Mutational analysis of a nanobody designed against a cyanobacterial acetyltransferase

The target is a GCN5-related N-acetyltransferase from Cyanophyceae, or possibly one domain of it. The site addressed by the 116-residue nanobody comprises a helix face, neighbouring strands and loops.

Target sequence: MLQVTYKTNLDNVDWHQMKSVLRADAFDNGRSHAQLKKSFENSYATCIAYADNQIIGTARVLSDGVCNAYIVDVWTLTIYRRQGIARTMMQIILEKLKGQHVYLTQVASYLFTAQDRLMANS

Starting nanobody: QVQLVESGGGLVQPRGSLRLSCAASGFTLSSAFTSWYRQAPGKEREMVSTIGAGTGSTNYSDSVKGRFTISRDNAKNTVYLHMNSLKPEDTAVYYCNALLRGGTPWGQGTQVTVSS

Backbone model:
Amino acid sequence: MLQVTYKTNLDNVDWHQMKSVLRADAFDNGRSHAQLKKSFENSYATCIAYADNQIIGTARVLSDGVCNAYIVDVWTLTIYRRQGIARTMMQIILEKLKGQHVYLTQVASYLFTAQDRLMANS
Amino acid sequence: QVQLVESGGGLVQPRGSLRLSCAASGFTLSSAFTSWYRQAPGKEREMVSTIGAGTGSTNYSDSVKGRFTISRDNAKNTVYLHMNSLKPEDTAVYYCNALLRGGTPWGQGTQVTVSS
Repeated sequence: MLQVTYKTNLDNVDWHQMKSVLRADAFDNGRSHAQLKKSFENSYATCIAYADNQIIGTARVLSDGVCNAYIVDVWTLTIYRRQGIARTMMQIILEKLKGQHVYLTQVASYLFTAQDRLMANS
Repeated sequence: QVQLVESGGGLVQPRGSLRLSCAASGFTLSSAFTSWYRQAPGKEREMVSTIGAGTGSTNYSDSVKGRFTISRDNAKNTVYLHMNSLKPEDTAVYYCNALLRGGTPWGQGTQVTVSS
């Protein structure tokens, strides 16, 4: 059975592996491994899903910790979609965002339509 | 029973070439996310190359980009790593890994040694 581990810290993240899996799964926007590292390190909160020590899912949050939180870089490896991985990452992240207005920006729309995909997707 | 078996390793001179094979049984590699890893003595295992499911996007680590090519032959249910312009620092045990909906099998590894 597939066992998925979720980590909310960035200890020992293999950023070259993250770049490789994102590119091979067609979820790459041209960031280098160093730029990915910087993006995640500058995040208010992060969640990375692993199978057998390999990165299979990401999500990160841009926030001041007070009022507004934007969930970005939401991704799950295509072959593992529809198994609750994205839902689990969101549950973990939302615990850190209590009291804030939460926005999903994965779609082309921002504040007013981005939430439809996250709220309907589980 | 799912299984991956690597082959094609050996001793080669610098600037030489090798082709590694990763043959799968019990599942179809076109439905898997397949990677080559390597582990040199005293070092951690590192990802070398990856090929995605379906039509298969590919990616390479910076250390092998331009020298190695990953490919998949669906008829033979085998993934290859074509290694060119080999250097002594490529010496390692090479492992094949597949990510499947039902698991993450690994092969036993094949030794590649590039003599100086």

Numbering is sequential along each chain rather than by an antibody scheme, and residues are the binder's unless assigned to the target. Initially, Phe33, Met47 and CDR2 cover the target helix around Ser20 and Ala24. Tyr37 and Asn97 hydrogen-bond to target Gln54, and Thr104 and Trp106 to target Asp52, while CDR3 meets the target loop bearing Tyr80. All structures and binding effects here come from computation, not experiment. Each round mutates the baseline, the best design so far, and is compared with it.

1. The first round combines L99K and R101D in CDR3, where Leu99 rests against target Tyr80 and Arg101 hydrogen-bonds to the backbone of target Ile79 and Arg81. Following these mutations, the target is predicted to be bound far worse than by the baseline. No reliable binding mode emerges. Burying a charge and removing a hydrogen-bond donor are both plausible costs, but they cannot be separated here.

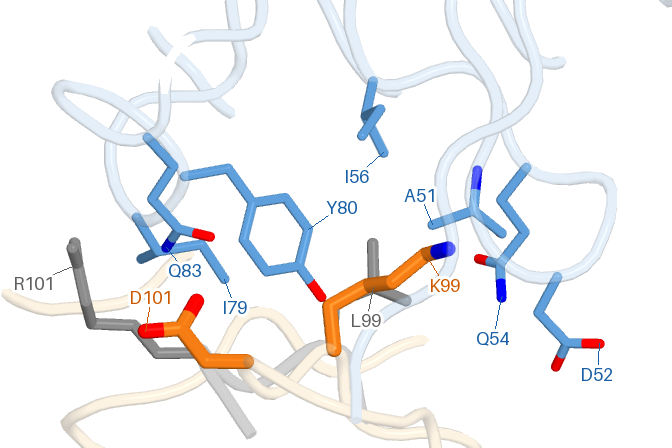
L99K and R101D overlaid on the baseline pose near target Ile79 and Tyr80, with old side chains gray, new ones orange and target residues blue. Dashes in these pictures mark polar contacts in a single prediction; some don't hold up in repeat predictions, and the text doesn't count them.

2. S57T alters a CDR2 serine lying against target Ala24, and G103S a CDR3 glycine that grazes target Tyr80. Computed binding strength for this variant seems far lower than for the baseline. Its placement on the target is uncertain. Both mutations add bulk, so either position may be short of room.

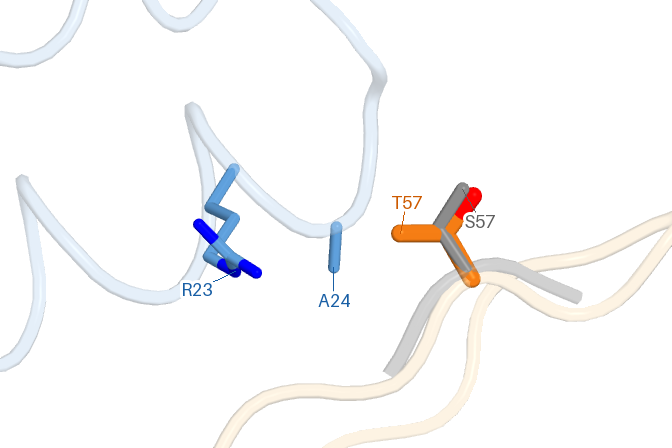
S57T overlaid on the baseline pose, beside target Arg23 and Ala24.

3. L100E replaces a CDR3 leucine whose backbone hydrogen-bonds to target Tyr80. Carrying it, the binder is expected to attach more firmly, and the variant becomes the baseline. Glu100 keeps that bond and the Gly103 backbone adds another to the same tyrosine, although hydrogen bonds from Tyr37 to target Gln17 and from Thr104 to target Asp52 disappear. The glutamate side chain has no evident partner, so it may act by changing how the loop sits.

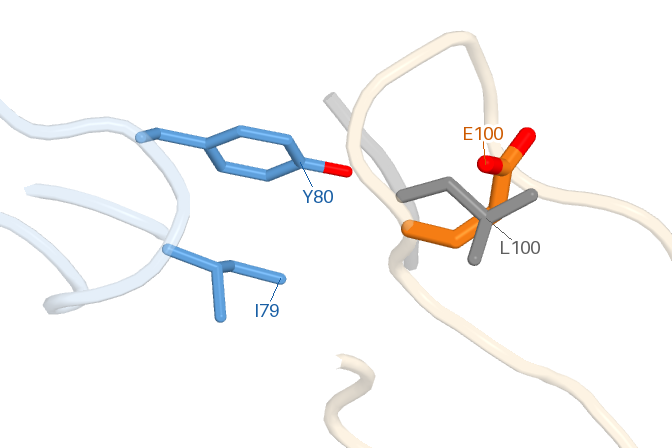
L100E with target Ile79 and Tyr80.

4. T55F changes a CDR2 threonine that has no persistent contact with the target. With this mutation on the binder, predicted binding is roughly flat, and the baseline is retained. The Thr58 backbone gains a hydrogen bond to target Arg23, but the new ring finds no lasting partner, which probably explains its lack of effect.

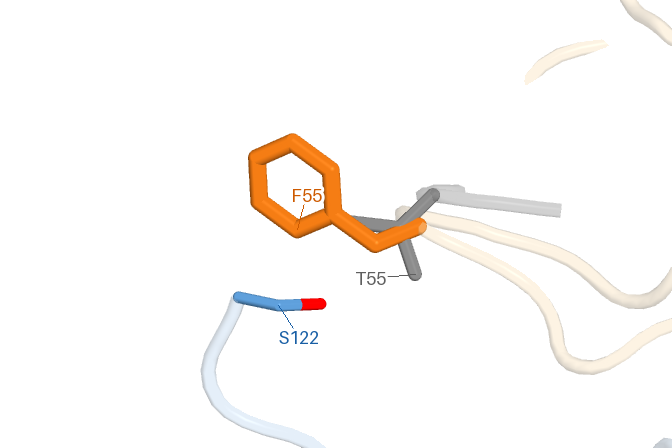
T55F with target Ser122.

5. T50L and L99Y enlarge a CDR2 threonine that skims target Ser20 and Ala24 and the leucine now seated against target Leu77 and Tyr80. In the calculations, the pair appears to compromise binding severely. No well-defined complex is obtained. Crowding at either position is possible, but there are no contacts to confirm it.

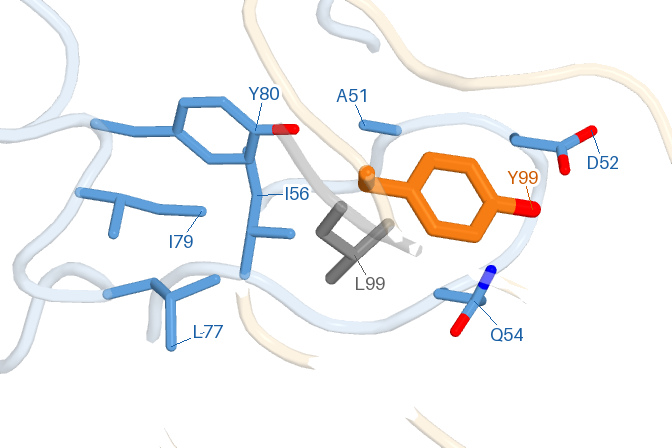
L99Y overlaid on the baseline pose, near target Gln54, Leu77 and Tyr80.

6. L99I is paired with T104Y in CDR3, where Leu99 contacts target Leu77 and Tyr80 and Thr104 lies against target Asp52. Given these mutations, modelled binding drops sharply. The variant adopts no dependable orientation. A bulky ring may fit poorly beside the aspartate, though the altered branching at position 99 could also contribute.

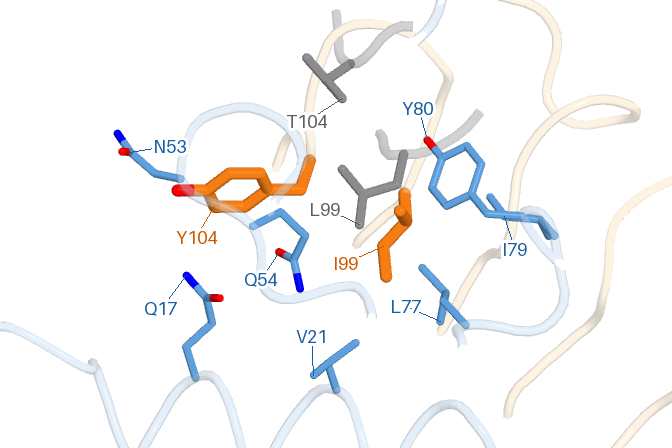
L99I and T104Y with target residues including Gln54, Leu77 and Tyr80.

7. S31Q lengthens a CDR1 serine that only brushes target Ile79. Following the mutation, the target is predicted to be bound about as well as by the baseline, which keeps Ser31. Glutamine makes the same marginal contact, suggesting that this position lies at the rim of the interface.

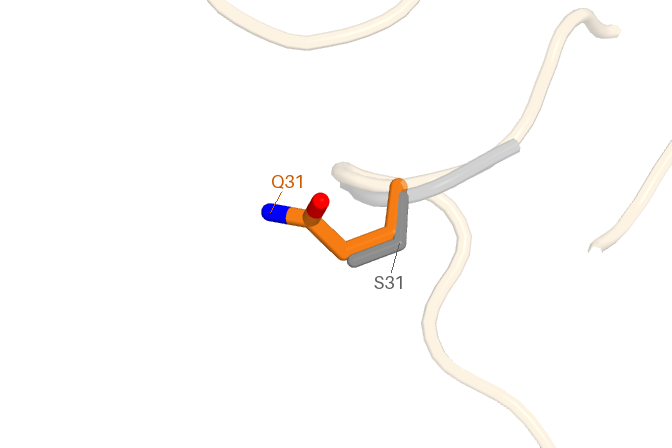
S31Q, with no target residue close enough to be drawn.

8. L99Y returns alongside the reversion E100L. Leu99 sits against target Leu77 and Tyr80, and the Glu100 backbone bonds to the latter. Predicted binding strength seems lower than for the baseline. Leu100 keeps the backbone bond, while Tyr99 reaches target Val21, Gln54, Ile56 and Leu77 and hydrogen-bonds to the backbone of target Ile55. Other contacts form nearby, but position 99 leaves target Tyr80, Phe33 leaves target Leu77 and Ser57 leaves target Ala24. The ring may displace the binder, although undoing round 3 could itself explain the loss.

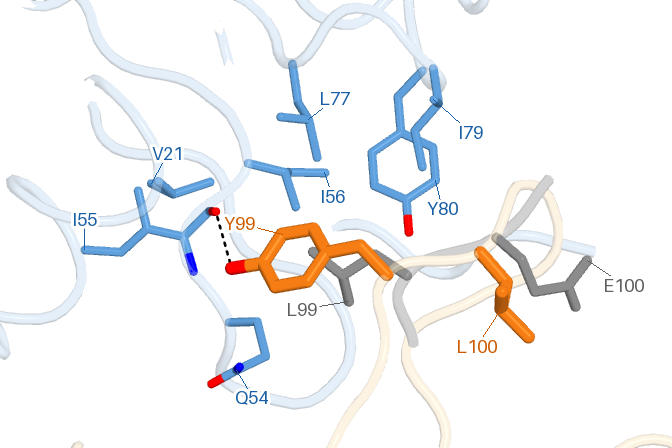
L99Y and E100L with target Val21, Gln54, Ile56, Leu77 and Tyr80.

9. T50A and S57G shrink two CDR2 residues: Thr50, which grazes target Ser20 and Ala24, and Ser57, which rests on that alanine. Carrying both, the binder is expected to attach more firmly, and they join Glu100 in the baseline. Ala50 remains in slight contact, while Gly57 forms a backbone-to-backbone hydrogen bond with target Ala24. Smaller residues probably let the main chain approach the helix, though neither mutation is tested alone.

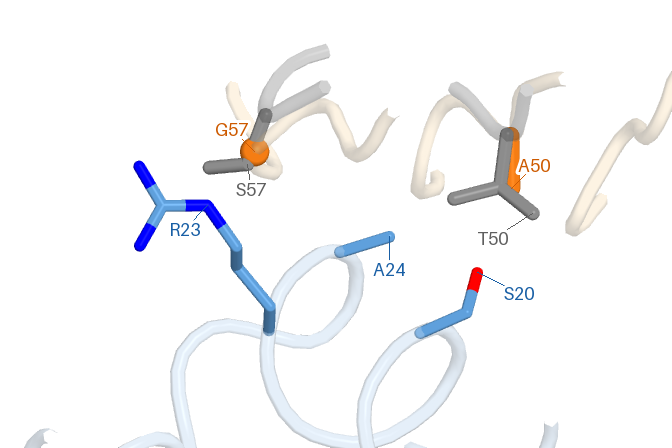
T50A and S57G with target Ser20, Arg23 and Ala24.

10. G52P replaces a CDR2 glycine in light contact with target Ala24. With proline on the binder, computed binding is down against the baseline. Pro52 presses against that alanine, and the Gly57 backbone bond is lost. The added bulk or restricted backbone of proline may hold the loop away from its bonding position.

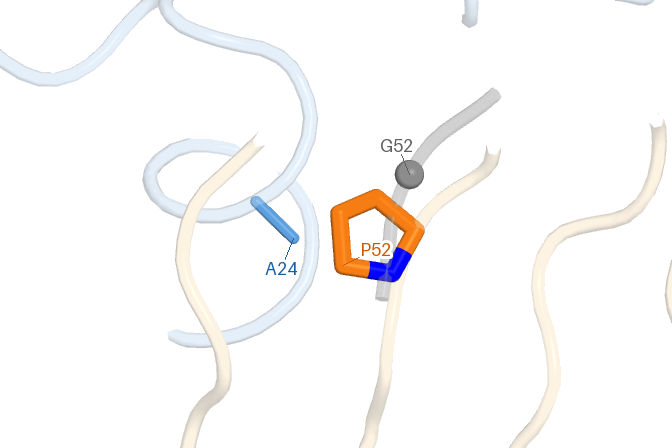
G52P with target Ala24.

11. G57S and N59Y alter the glycine bonded to target Ala24 and a CDR2 asparagine that hydrogen-bonds to target Ser20 and also contacts target Arg23. In the model, the pair appears to compromise binding. Ser57 trades the backbone bond for simple packing, and Tyr59 lies across target Lys19, Ser20 and Arg23 without a hydrogen bond. Either missing bond could account for the decline.

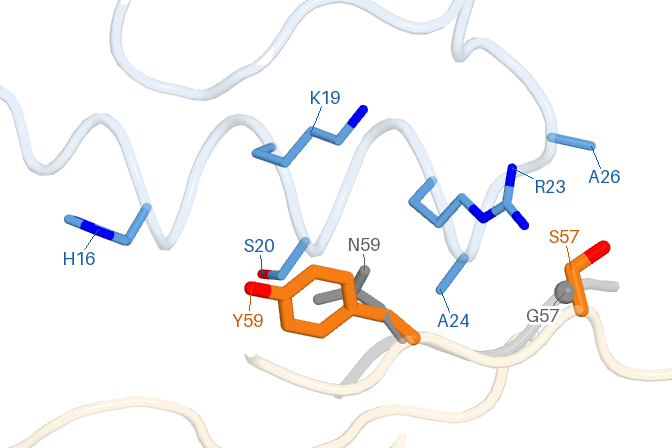
G57S and N59Y with target Lys19, Ser20, Arg23 and Ala24.

12. G52I and G103S give side chains to two glycines, the first skimming target Ala24 and the second bonded through its backbone to target Tyr80. Given both, predicted binding drops steeply. The binder cannot be placed with confidence. The result is consistent with rounds 2 and 10 in suggesting that one or both positions need the small size or flexibility of glycine.

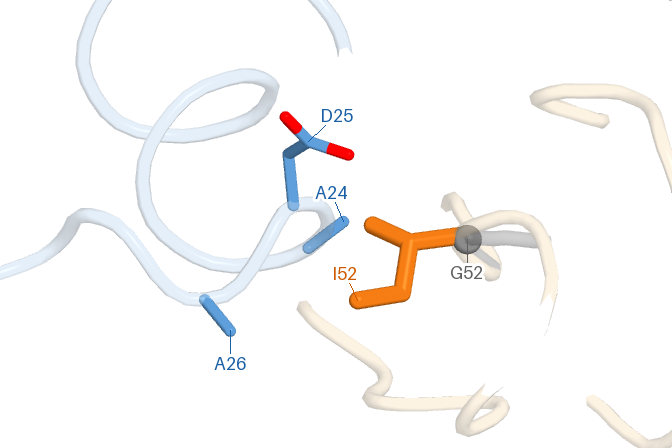
G52I overlaid on the baseline pose, near target Ala24, Asp25 and Ala26.

13. A50T is combined with G52P; both existing residues lightly touch target Ala24, and Ala50 also grazes target Ser20. Following these mutations, the target is predicted to be bound far worse than by the baseline. Thr50 and Asn59 gain hydrogen bonds to target Ser20 and Pro52 meets target Ala24, but the Gly57 bond is again absent. The loss exceeds that from G52P alone, implying that alanine suits position 50 better, at least alongside proline.

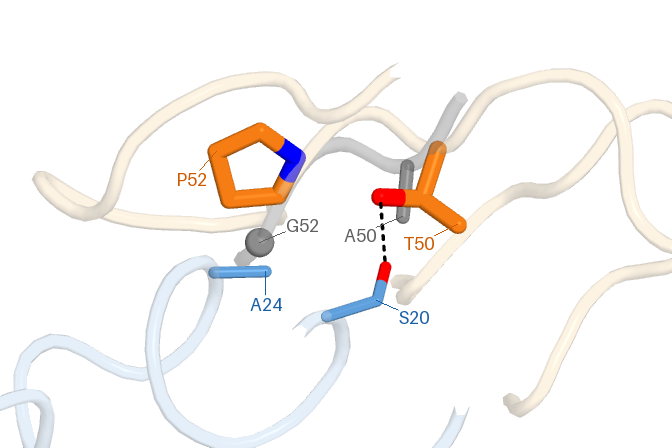
A50T and G52P with target Ser20 and Ala24.

14. G52P is next paired with N59Y, changing the glycine beside target Ala24 and the asparagine against target Ser20 and Arg23. Modelled binding strength seems far lower than for the baseline. Tyr59 contacts all three and retains a hydrogen bond to the serine, while Pro52 makes little contact and the Gly57 bond disappears. Comparison with round 10 suggests that tyrosine adds a penalty here, which its contacts do not explain.

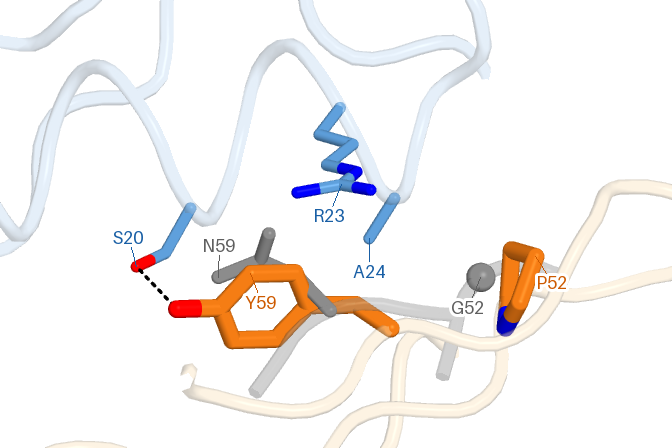
G52P and N59Y with target Ser20, Arg23 and Ala24.

15. L99I alone alters the leucine now lodged among target Gln54, Leu77 and Tyr80. Carrying this isomer, the binder is expected to attach less firmly. Ile99 keeps those partners and adds target Ile56. Thr104 gains contacts with target Ala51 and Gln54 and a hydrogen bond to target Asp52, while Trp106 loses its bond to that aspartate. Side-chain shape therefore seems to matter more here than the breadth of contact.

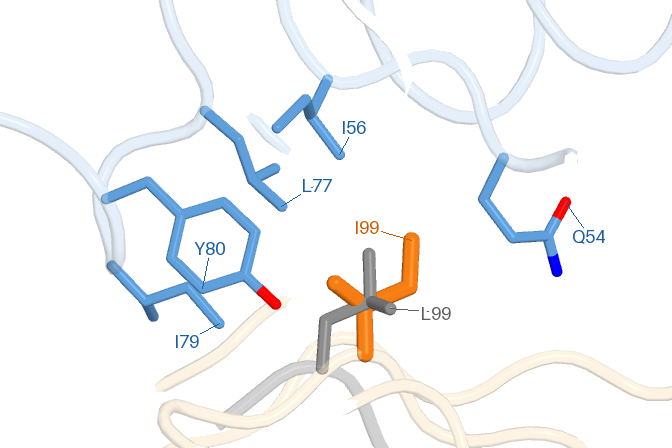
L99I with target Gln54, Ile56, Leu77 and Tyr80.

16. A32V and T104Y enlarge a CDR1 alanine that brushes target Ile79 and the threonine against target Asp52. With both on the binder, predicted binding is far down against the baseline. No trustworthy arrangement results. Tyr104 is shared with round 6, which casts suspicion on its bulk without isolating it.

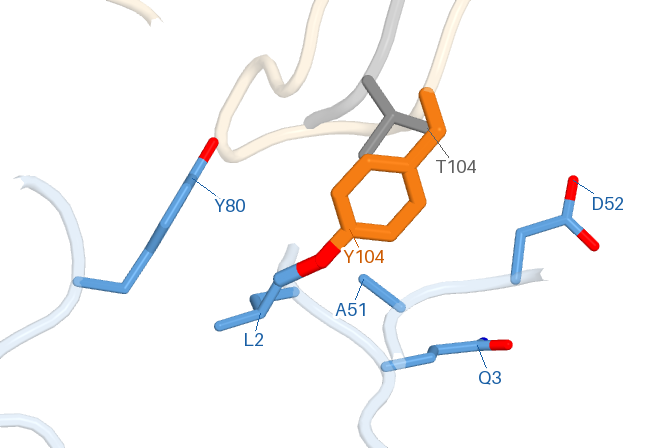
T104Y with target Leu2, Ala51, Asp52 and Tyr80.

17. S31D and T104P replace the serine near target Ile79 and the same threonine beside target Asp52. In the calculations, they appear to compromise binding greatly. The complex is again poorly defined. Since position 31 tolerates glutamine, distortion of CDR3 by proline is a reasonable guess, but the new negative charge cannot be excluded.

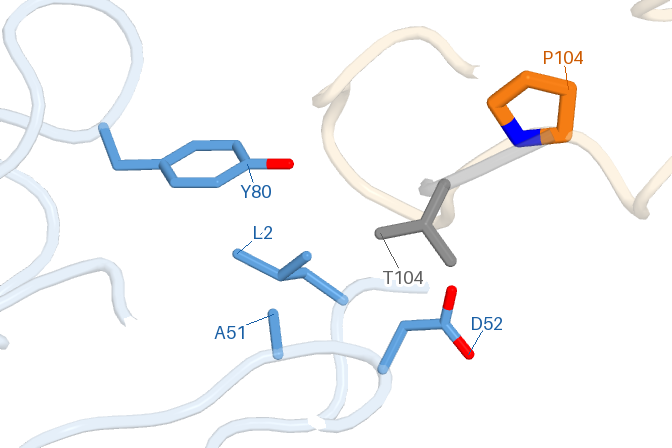
T104P overlaid on the baseline pose, near target Ala51, Asp52 and Tyr80.

18. F33I is combined with N59Y. Phe33 in CDR1 covers target Val21, Ala24 and Leu77, while Asn59 bonds to target Ser20 and contacts target Arg23. Given these mutations, predicted binding rises, and both enter the baseline. Ile33 meets target Ala24, Asp25 and Leu77, and Tyr59 spans target Lys19, Ser20 and Arg23. Thr104 replaces Trp106 in bonding to target Asp52, and the Gly57 bond survives. The smaller residue at 33 may let the tyrosine settle along the helix, although neither mutation can be credited alone.

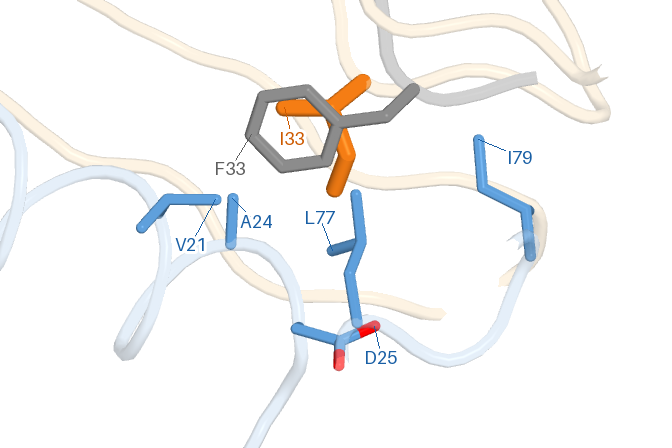
F33I with target Val21, Ala24, Asp25 and Leu77.

The best design overall is that of round 18. It carries F33I, T50A, S57G, N59Y and L100E and is predicted to bind far better than the starting nanobody, through a confidently modelled interface.

Final nanobody: QVQLVESGGGLVQPRGSLRLSCAASGFTLSSAITSWYRQAPGKEREMVSAIGAGTGGTYYSDSVKGRFTISRDNAKNTVYLHMNSLKPEDTAVYYCNALERGGTPWGQGTQVTVSS

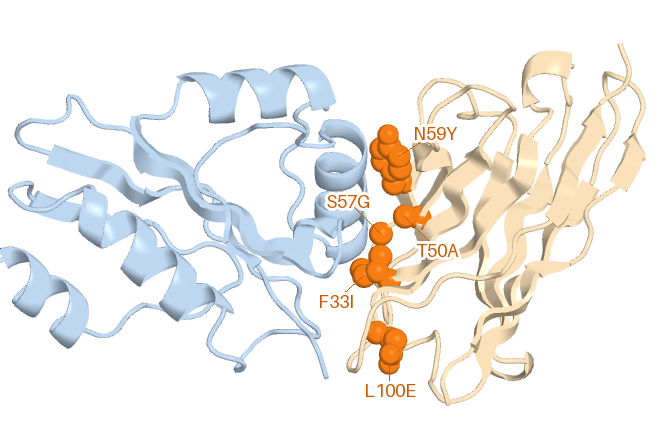
The final complex, with the target pale blue, the binder pale orange and side chains that differ from the start as orange spheres.

Along the target helix, the predictions favor a compact CDR2. Ala50, Gly52 and Gly57 seem to allow the close approach in which the backbones of Gly57 and Thr58 bond to target Ala24 and Arg23, respectively. Met47, aliphatic Ile33 and aromatic Tyr59 supply the surrounding packing, with the tyrosine favored only in the company of Ile33 and an intact Gly57 bond. Elsewhere they favor leucine at 99 against target Gln54, Leu77 and Tyr80, and Glu100 and Gly103 presenting their backbones to that tyrosine. Polar side chains complete the interface: Tyr37 and Asn97, neither of them varied, at target Gln54, and the small Thr104 at target Asp52.

The predictions argue against replacing Gly52 or Leu99 and, on the evidence of paired mutations only, against a side chain at 57 or 103, added bulk at 50, aspartate at 101, or tyrosine or proline at 104. Several variants gain contacts yet lose predicted affinity, so this site appears to reward close fit and preserved backbone hydrogen bonds more than additional side-chain contact.